The target was a cystatin domain-containing protein from an unclassified Sphingomonas, and the sequence used may be just one domain of it. The binder was a 114-residue nanobody, numbered sequentially here rather than by an antibody scheme.

Target sequence: MRLVLASVAATLMFATAAQAQDAPAPVVGGFSATEATPEVTKAAEFALGELKIPADQLDRVEDVEKQVVAGMNYRFTLVLKDGHKWKVQVWAKLDRSYELTHSEEVHAH

Starting nanobody: QVQLVESGGGLVQAGGSLRLSCAASGSIDNVLYRGWYRQAPGKQRELVAAIDSDGYIYYADSVKGRFTLSRDNAKNTVYLQMNSLKPEDTAVYYCNVYADGSYWGQGTQVTVSS

Predicted starting complex, target first:
Amino acid sequence: MRLVLASVAATLMFATAAQAQDAPAPVVGGFSATEATPEVTKAAEFALGELKIPADQLDRVEDVEKQVVAGMNYRFTLVLKDGHKWKVQVWAKLDRSYELTHSEEVHAH
Amino acid sequence: QVQLVESGGGLVQAGGSLRLSCAASGSIDNVLYRGWYRQAPGKQRELVAAIDSDGYIYYADSVKGRFTLSRDNAKNTVYLQMNSLKPEDTAVYYCNVYADGSYWGQGTQVTVSS
Repeated sequence: MRLVLASVAATLMFATAAQAQDAPAPVVGGFSATEATPEVTKAAEFALGELKIPADQLDRVEDVEKQVVAGMNYRFTLVLKDGHKWKVQVWAKLDRSYELTHSEEVHAH
Repeated sequence: QVQLVESGGGLVQAGGSLRLSCAASGSIDNVLYRGWYRQAPGKQRELVAAIDSDGYIYYADSVKGRFTLSRDNAKNTVYLQMNSLKPEDTAVYYCNVYADGSYWGQGTQVTVSS
């Protein structure tokens, strides 16, 4: 019983996080373009770590957007020094932890 | 040290209005957004409305058209005007600043009677 309660609590927390991937209706709080601020840089470093890409292989980020949720969603393109690109989305949660919620390698040159 | 102080909560009949205020004292660098969350008994805390640093405003679908978020930068205060209140709006309302961390007020109770 006690172990089940702990598992249920963890499951509920993850289910709540999964709902955050469905961004709120875009009428007011959709994605909007933004600059590559220090907060975006932190999100990019997190995404590189999750993709197992060394940070020194990053050339720049492009097409940066943000969206207010419970926390903040950031999406952007990682442009690597070798020309490979990754489209990623990172959820910066209310406790300032991160989760990589989407990643897609763009076809290389 | 940043403190957030809510005021304006209370008991109101359905269809009525309340205006919540949240004054911030101290300084917070790199504010990403300010706004309001609410938590009803037995429910998870949910985002109600927020304004980001570019002035873009988010409203939850359940309050859109009834609630209006505004700010007074000179007073470092955000307001939530709540109109056409429903019993479902009954909750503790929390002021929130999202920056290098999440900063929260103590909460103010809003109770809407039928």

The site centered on the target's stretch from K66 to M72, a strand and its turn, and on a neighboring segment from A92 to R96, with helix residue E39 nearby. It offered nonpolar side chains, exposed backbone and several charges. All structures and outcomes described here were predicted by a model, and none was measured. Each candidate was compared with the parent sequence, meaning the best design up to that point.

## Candidate 1: Y59R

Y59, in the binder's CDR2, had no steady target contact. Replacing it with arginine gave a large predicted loss. The binder shifted, and the backbone of R59 hydrogen-bonded to target K42. Binder L32 left target E39, binder Y37 left target L94, and binder Y33 lost its bond to the target's V69 backbone. The new bond apparently could not pay for those losses.

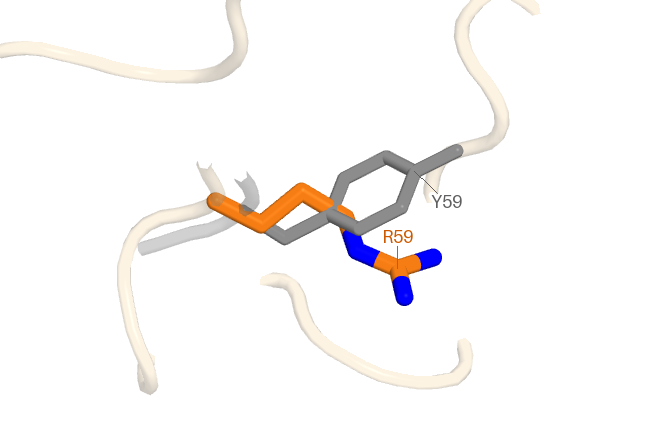
Y59R is shown with the old side chain gray and the new one orange; target residues, blue in the close-ups, are too distant to appear here. In every panel, a dashed line is a polar contact in that particular model; the description keeps to bonds found in a majority of the models.

## Candidate 2: Y56S and S102N

Y56 in CDR2 only grazed target V27, while S102 in CDR3 hydrogen-bonded to the backbone of target L94. The pair was about level with the parent sequence by the score and was not kept. S56 had no steady contact, and N102 preserved the bond while also packing on L94. The backbones of binder Y59 and D100 gained bonds to target V28 and R96, respectively, without any clear overall benefit.

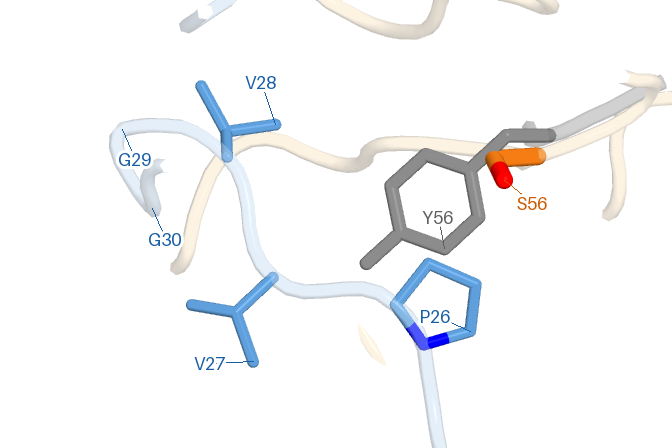
Y56S is shown beside target residues P26 through G30.

## Candidate 3: Y33V and Y98D

Y33 in CDR1 packed on target V68, G71 and M72 and bonded to the backbone of V69 and G71. Y98 in CDR3 lay against target G71, K93, L94 and R96, hydrogen-bonding to R96 and the backbone of A92 and K93. This candidate was far inferior by the score, and the model could not place it confidently. Valine has no side-chain hydrogen-bonding group and aspartate lacks tyrosine's broad ring, so either substitution could have been responsible.

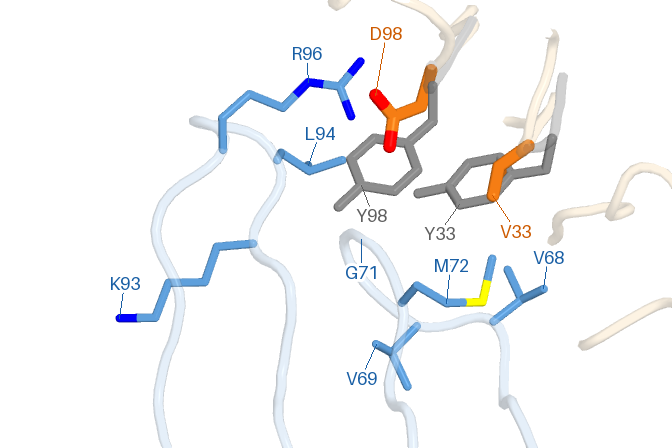
Y33V and Y98D are shown with target V68, G71, M72, K93, L94 and R96.

## Candidate 4: L32R and I57P

L32 in CDR1 rested against target E39, and I57 in CDR2 had no steady contact. The result was a large predicted loss, with no reliable binding pose. Arginine might have been expected to pair with E39, but proline removes a backbone NH and may have distorted CDR2. Their effects could not be separated.

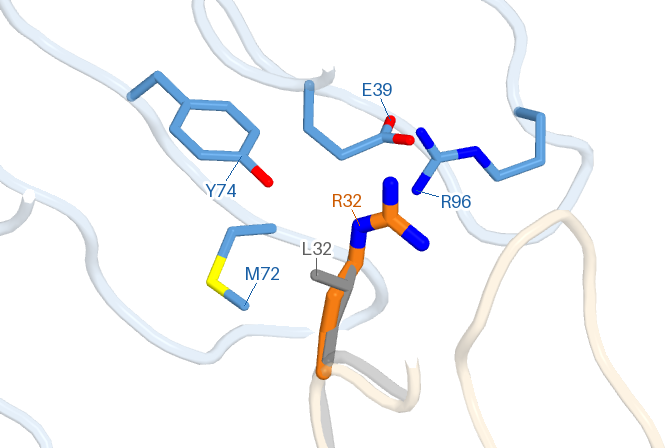
L32R is shown near target E39, M72, Y74 and R96.

## Candidate 5: Y33N

This substitution altered only Y33, the CDR1 residue lying across the target's V68 to M72 turn. It was superior by the score and became the parent sequence. N33 still packed on target V68 and M72 and bonded to the G71 backbone, though the V69 bond was gone. Binder S53 gained a hydrogen bond to target K66. The compact amide probably met the turn's backbone while letting neighboring residues settle better than the ring had.

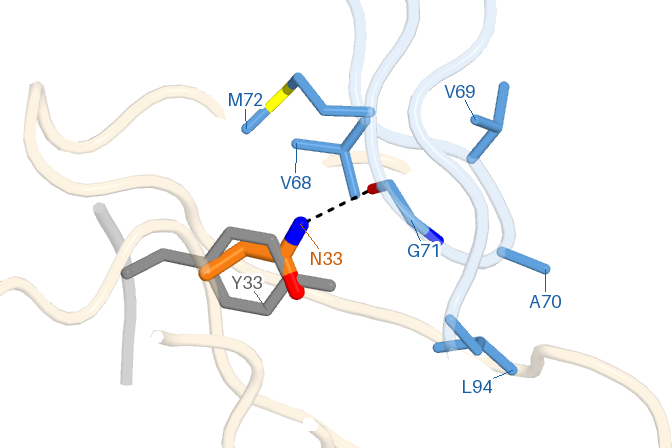
Y33N is shown against target V68 through M72 and L94.

## Candidate 6: D52E and S102N

D52 in CDR2 formed a salt bridge with target K66 and packed on V68, while S102 bonded to the target's L94 backbone. Together the substitutions were far inferior by the score. In a shifted pose, E52 kept the bridge, but N102 only packed on L94, and binder S53 lost its bond to K66. Since S102N had been tolerated in candidate 2, the longer acid was the likelier cause, although the background and accompanying substitution differed.

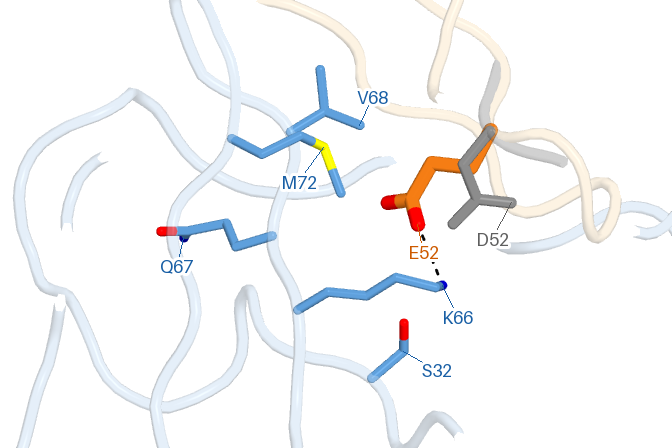
D52E is shown with target S32, K66, Q67, V68 and M72.

## Candidate 7: L32Y and Y59S

L32 packed on target E39, and Y59 still had no steady partner. A predicted loss followed. The binder moved, yet Y32 remained against E39 and S59 made no lasting contact. The contacts did not explain the decline.

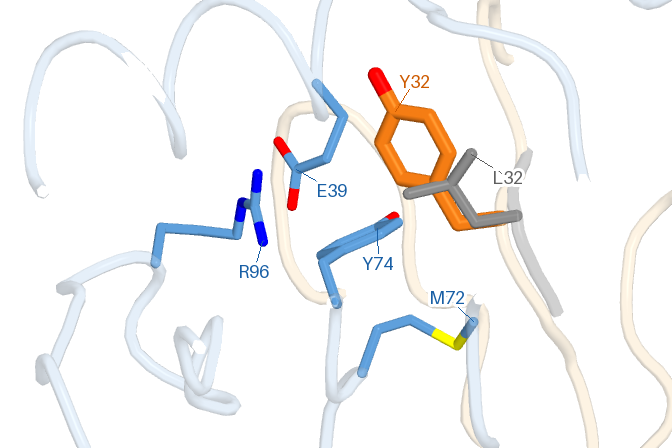
L32Y is shown near target E39, M72, Y74 and R96.

## Candidate 8: A50P and Y58K

Both positions lay in CDR2, where A50 brushed target V68 and Y58 packed on it. The pair brought a predicted gain and joined Y33N in the parent sequence. The pose adjusted so that P50 and K58 both packed on V68, and framework L47 gained contact with target A70. Proline's ring and lysine's hydrocarbon stem may have fitted more snugly around this nonpolar patch, but neither was tested alone.

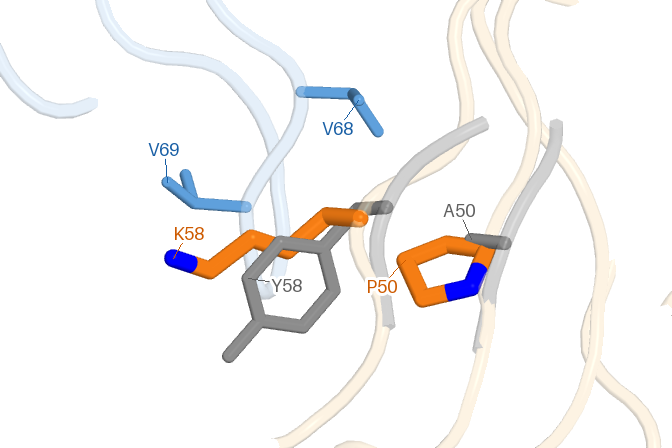
A50P and Y58K are shown beside target V68 and V69.

## Candidate 9: Y56M

In the new parent sequence, Y56 hydrogen-bonded to the backbone of target P24 and packed on S32. Methionine produced essentially no predicted change and was not adopted. The pose shifted, leaving M56 in only light contact with target S32 and V68. The bond to P24 therefore seemed dispensable.

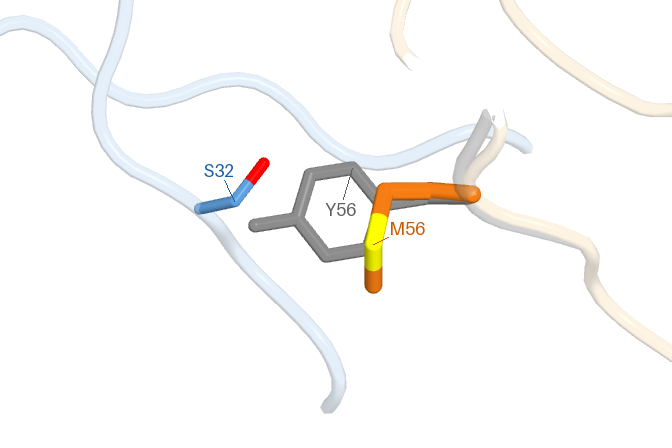
Y56M is shown next to target S32.

## Candidate 10: Y56S

Serine replaced the same tyrosine, which reached target P24 and S32. By the score it was far inferior, and no trustworthy pose emerged. Given methionine's result, the position probably needed some bulk. Y56S had been tolerated alongside S102N in candidate 2, when Y56 hardly met the target, which suggested that this need depended on the background.

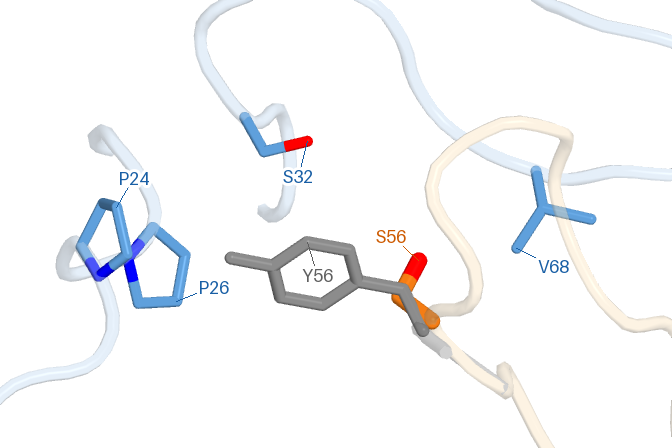
Y56S is shown with target P24, P26, S32 and V68.

## Candidate 11: I57T and G101L

I57 in CDR2 lightly touched target V68, and G101 in CDR3 skimmed target L94 and R96. The combination was inferior by the score. The binder shifted, and T57 packed on target P26 and V28 and paired its backbone with V27 and G29. Binder I51, G55 and Y59 also engaged that segment, while L101 only grazed target R96. Binder K58 lost target V68, so the added contacts may have come at the expense of a more useful fit there.

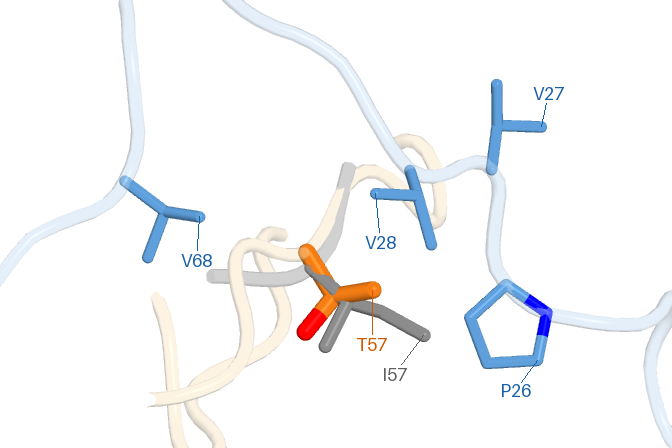
I57T is shown with target P26, V27, V28 and V68.

## Candidate 12: N33S and D54T

N33 packed on target V68 and bonded to the G71 backbone, while D54 in CDR2 formed a salt bridge with target K66. The predicted loss was large, and the binder's placement was uncertain. Serine may have been too short to reach the turn, and threonine removed a charge facing K66. Either or both could have mattered.

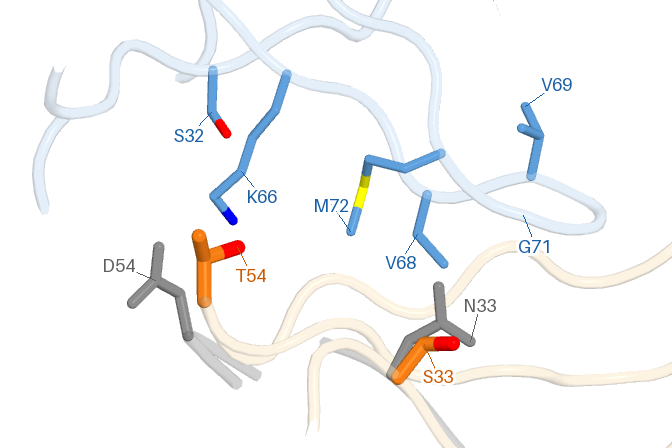
N33S and D54T are shown with target K66, V68, V69, G71 and M72.

## Candidate 13: P50I and A99I

P50 sat against target V68, and the backbone of A99 in CDR3 bonded to target R96. Isoleucine at both positions proved far inferior by the score. In the altered pose, I50 packed on target V28 and I99 barely reached E39. Binder Y98 gained a bond to E39 but left target K93, while binder L47 and Y56 lost target A70 and S32. The bulkier branched side chains may not have fitted the earlier arrangement.

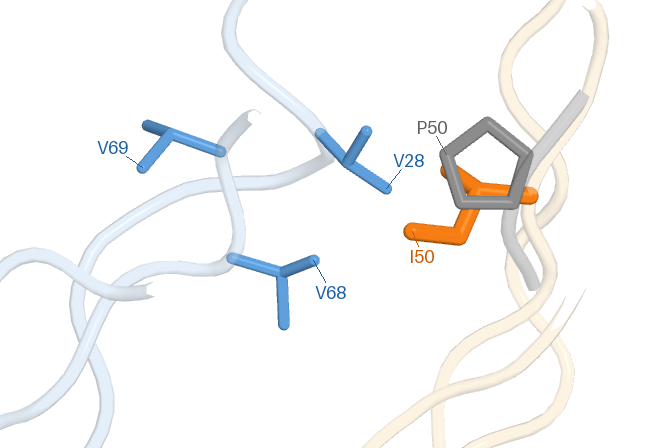
P50I is shown with target V28, V68 and V69.

## Candidate 14: D54F

D54 was one of the acidic residues paired with target K66. Phenylalanine there gave a predicted loss. The pose moved, F54 packed on target T34 and K66, and binder Y98 picked up target M72. This single substitution suggested that added packing was a poor replacement for the salt bridge.

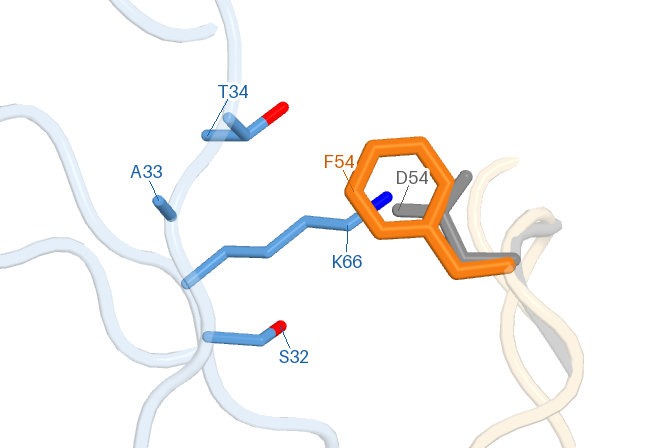
D54F is shown with target S32, A33, T34 and K66.

## Candidate 15: N33T and D54W

N33 held the target's turn at V68 and G71, and D54 paired with target K66. The candidate was far inferior by the score, with no dependable pose. Tryptophan removed the charge, as phenylalanine had, and the short, branched threonine may have failed to reproduce asparagine's bond. Their separate costs were unknown.

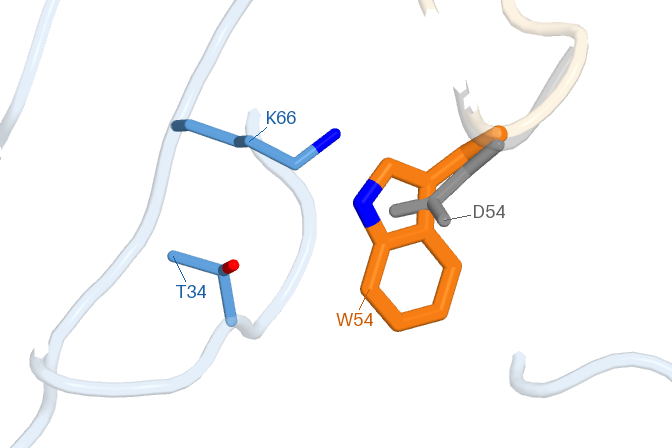
D54W is shown near target T34 and K66.

## Candidate 16: Y56W

Tryptophan replaced the tyrosine that contacted target P24 and S32. The score was essentially unchanged, so the parent sequence stayed. After a shift in pose, W56 packed on target V27 and S32 and hydrogen-bonded to S32. Like methionine, it suggested that various large side chains could serve here.

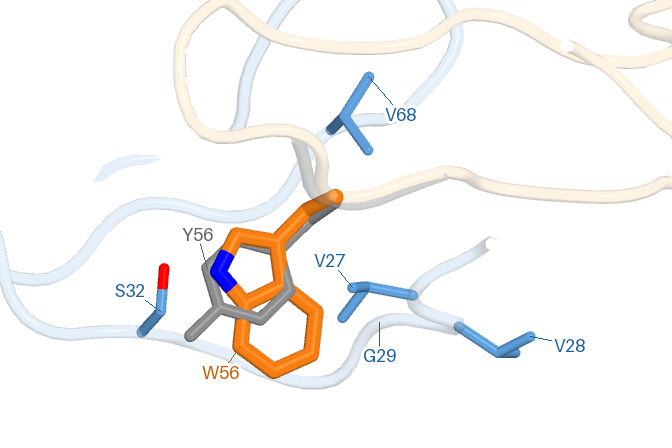
Y56W is shown with target V27, V28, G29, S32 and V68.

## Resulting design and target preferences

The best design was candidate 8, carrying Y33N, A50P and Y58K. It was far superior to the starting nanobody by the score, and its interface was predicted with confidence.

Final sequence: QVQLVESGGGLVQAGGSLRLSCAASGSIDNVLNRGWYRQAPGKQRELVAPIDSDGYIKYADSVKGRFTLSRDNAKNTVYLQMNSLKPEDTAVYYCNVYADGSYWGQGTQVTVSS

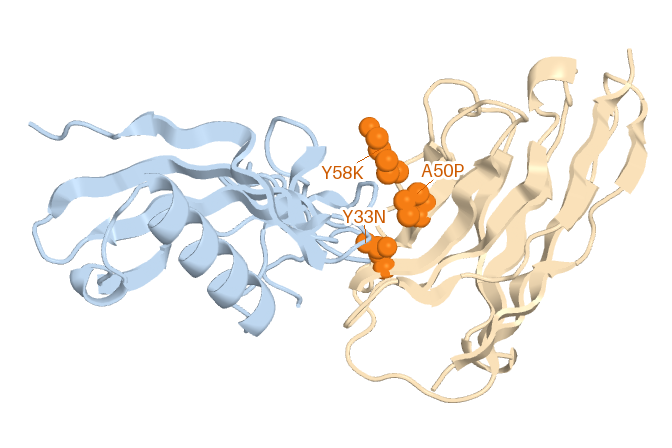
The whole final complex is shown with the target pale blue, the binder pale orange and the substituted side chains as orange spheres.

The predictions favored a close fit around the target's V68 to G71 turn. Binder N33 supplied a compact amide for the G71 backbone, P50 and K58 packed on V68, and framework L47 covered V69 and A70. Target K66 was best met by aspartates at binder positions 52 and 54. Position 56 preferred a large side chain in this background, with tyrosine, methionine and tryptophan about equal.

Across the site, binder Y98 spanned target G71 and A92 to R96, supported by hydrogen bonds from A99 and S102 and by framework Y37 and W104 packing on target L94. Binder L32 rested on target E39. The predictions favored keeping these residues, although none was tested in isolation.

The clearest substitutions to avoid were arginine at binder position 59, serine at 56 in the final background, and an aromatic ring in place of D54. Valine, serine or threonine at 33, glutamate at 52, and isoleucine at 50 and 99 also fared poorly, but only within pairs. Extra contacts with the target's P26 to G29 segment brought no predicted gain.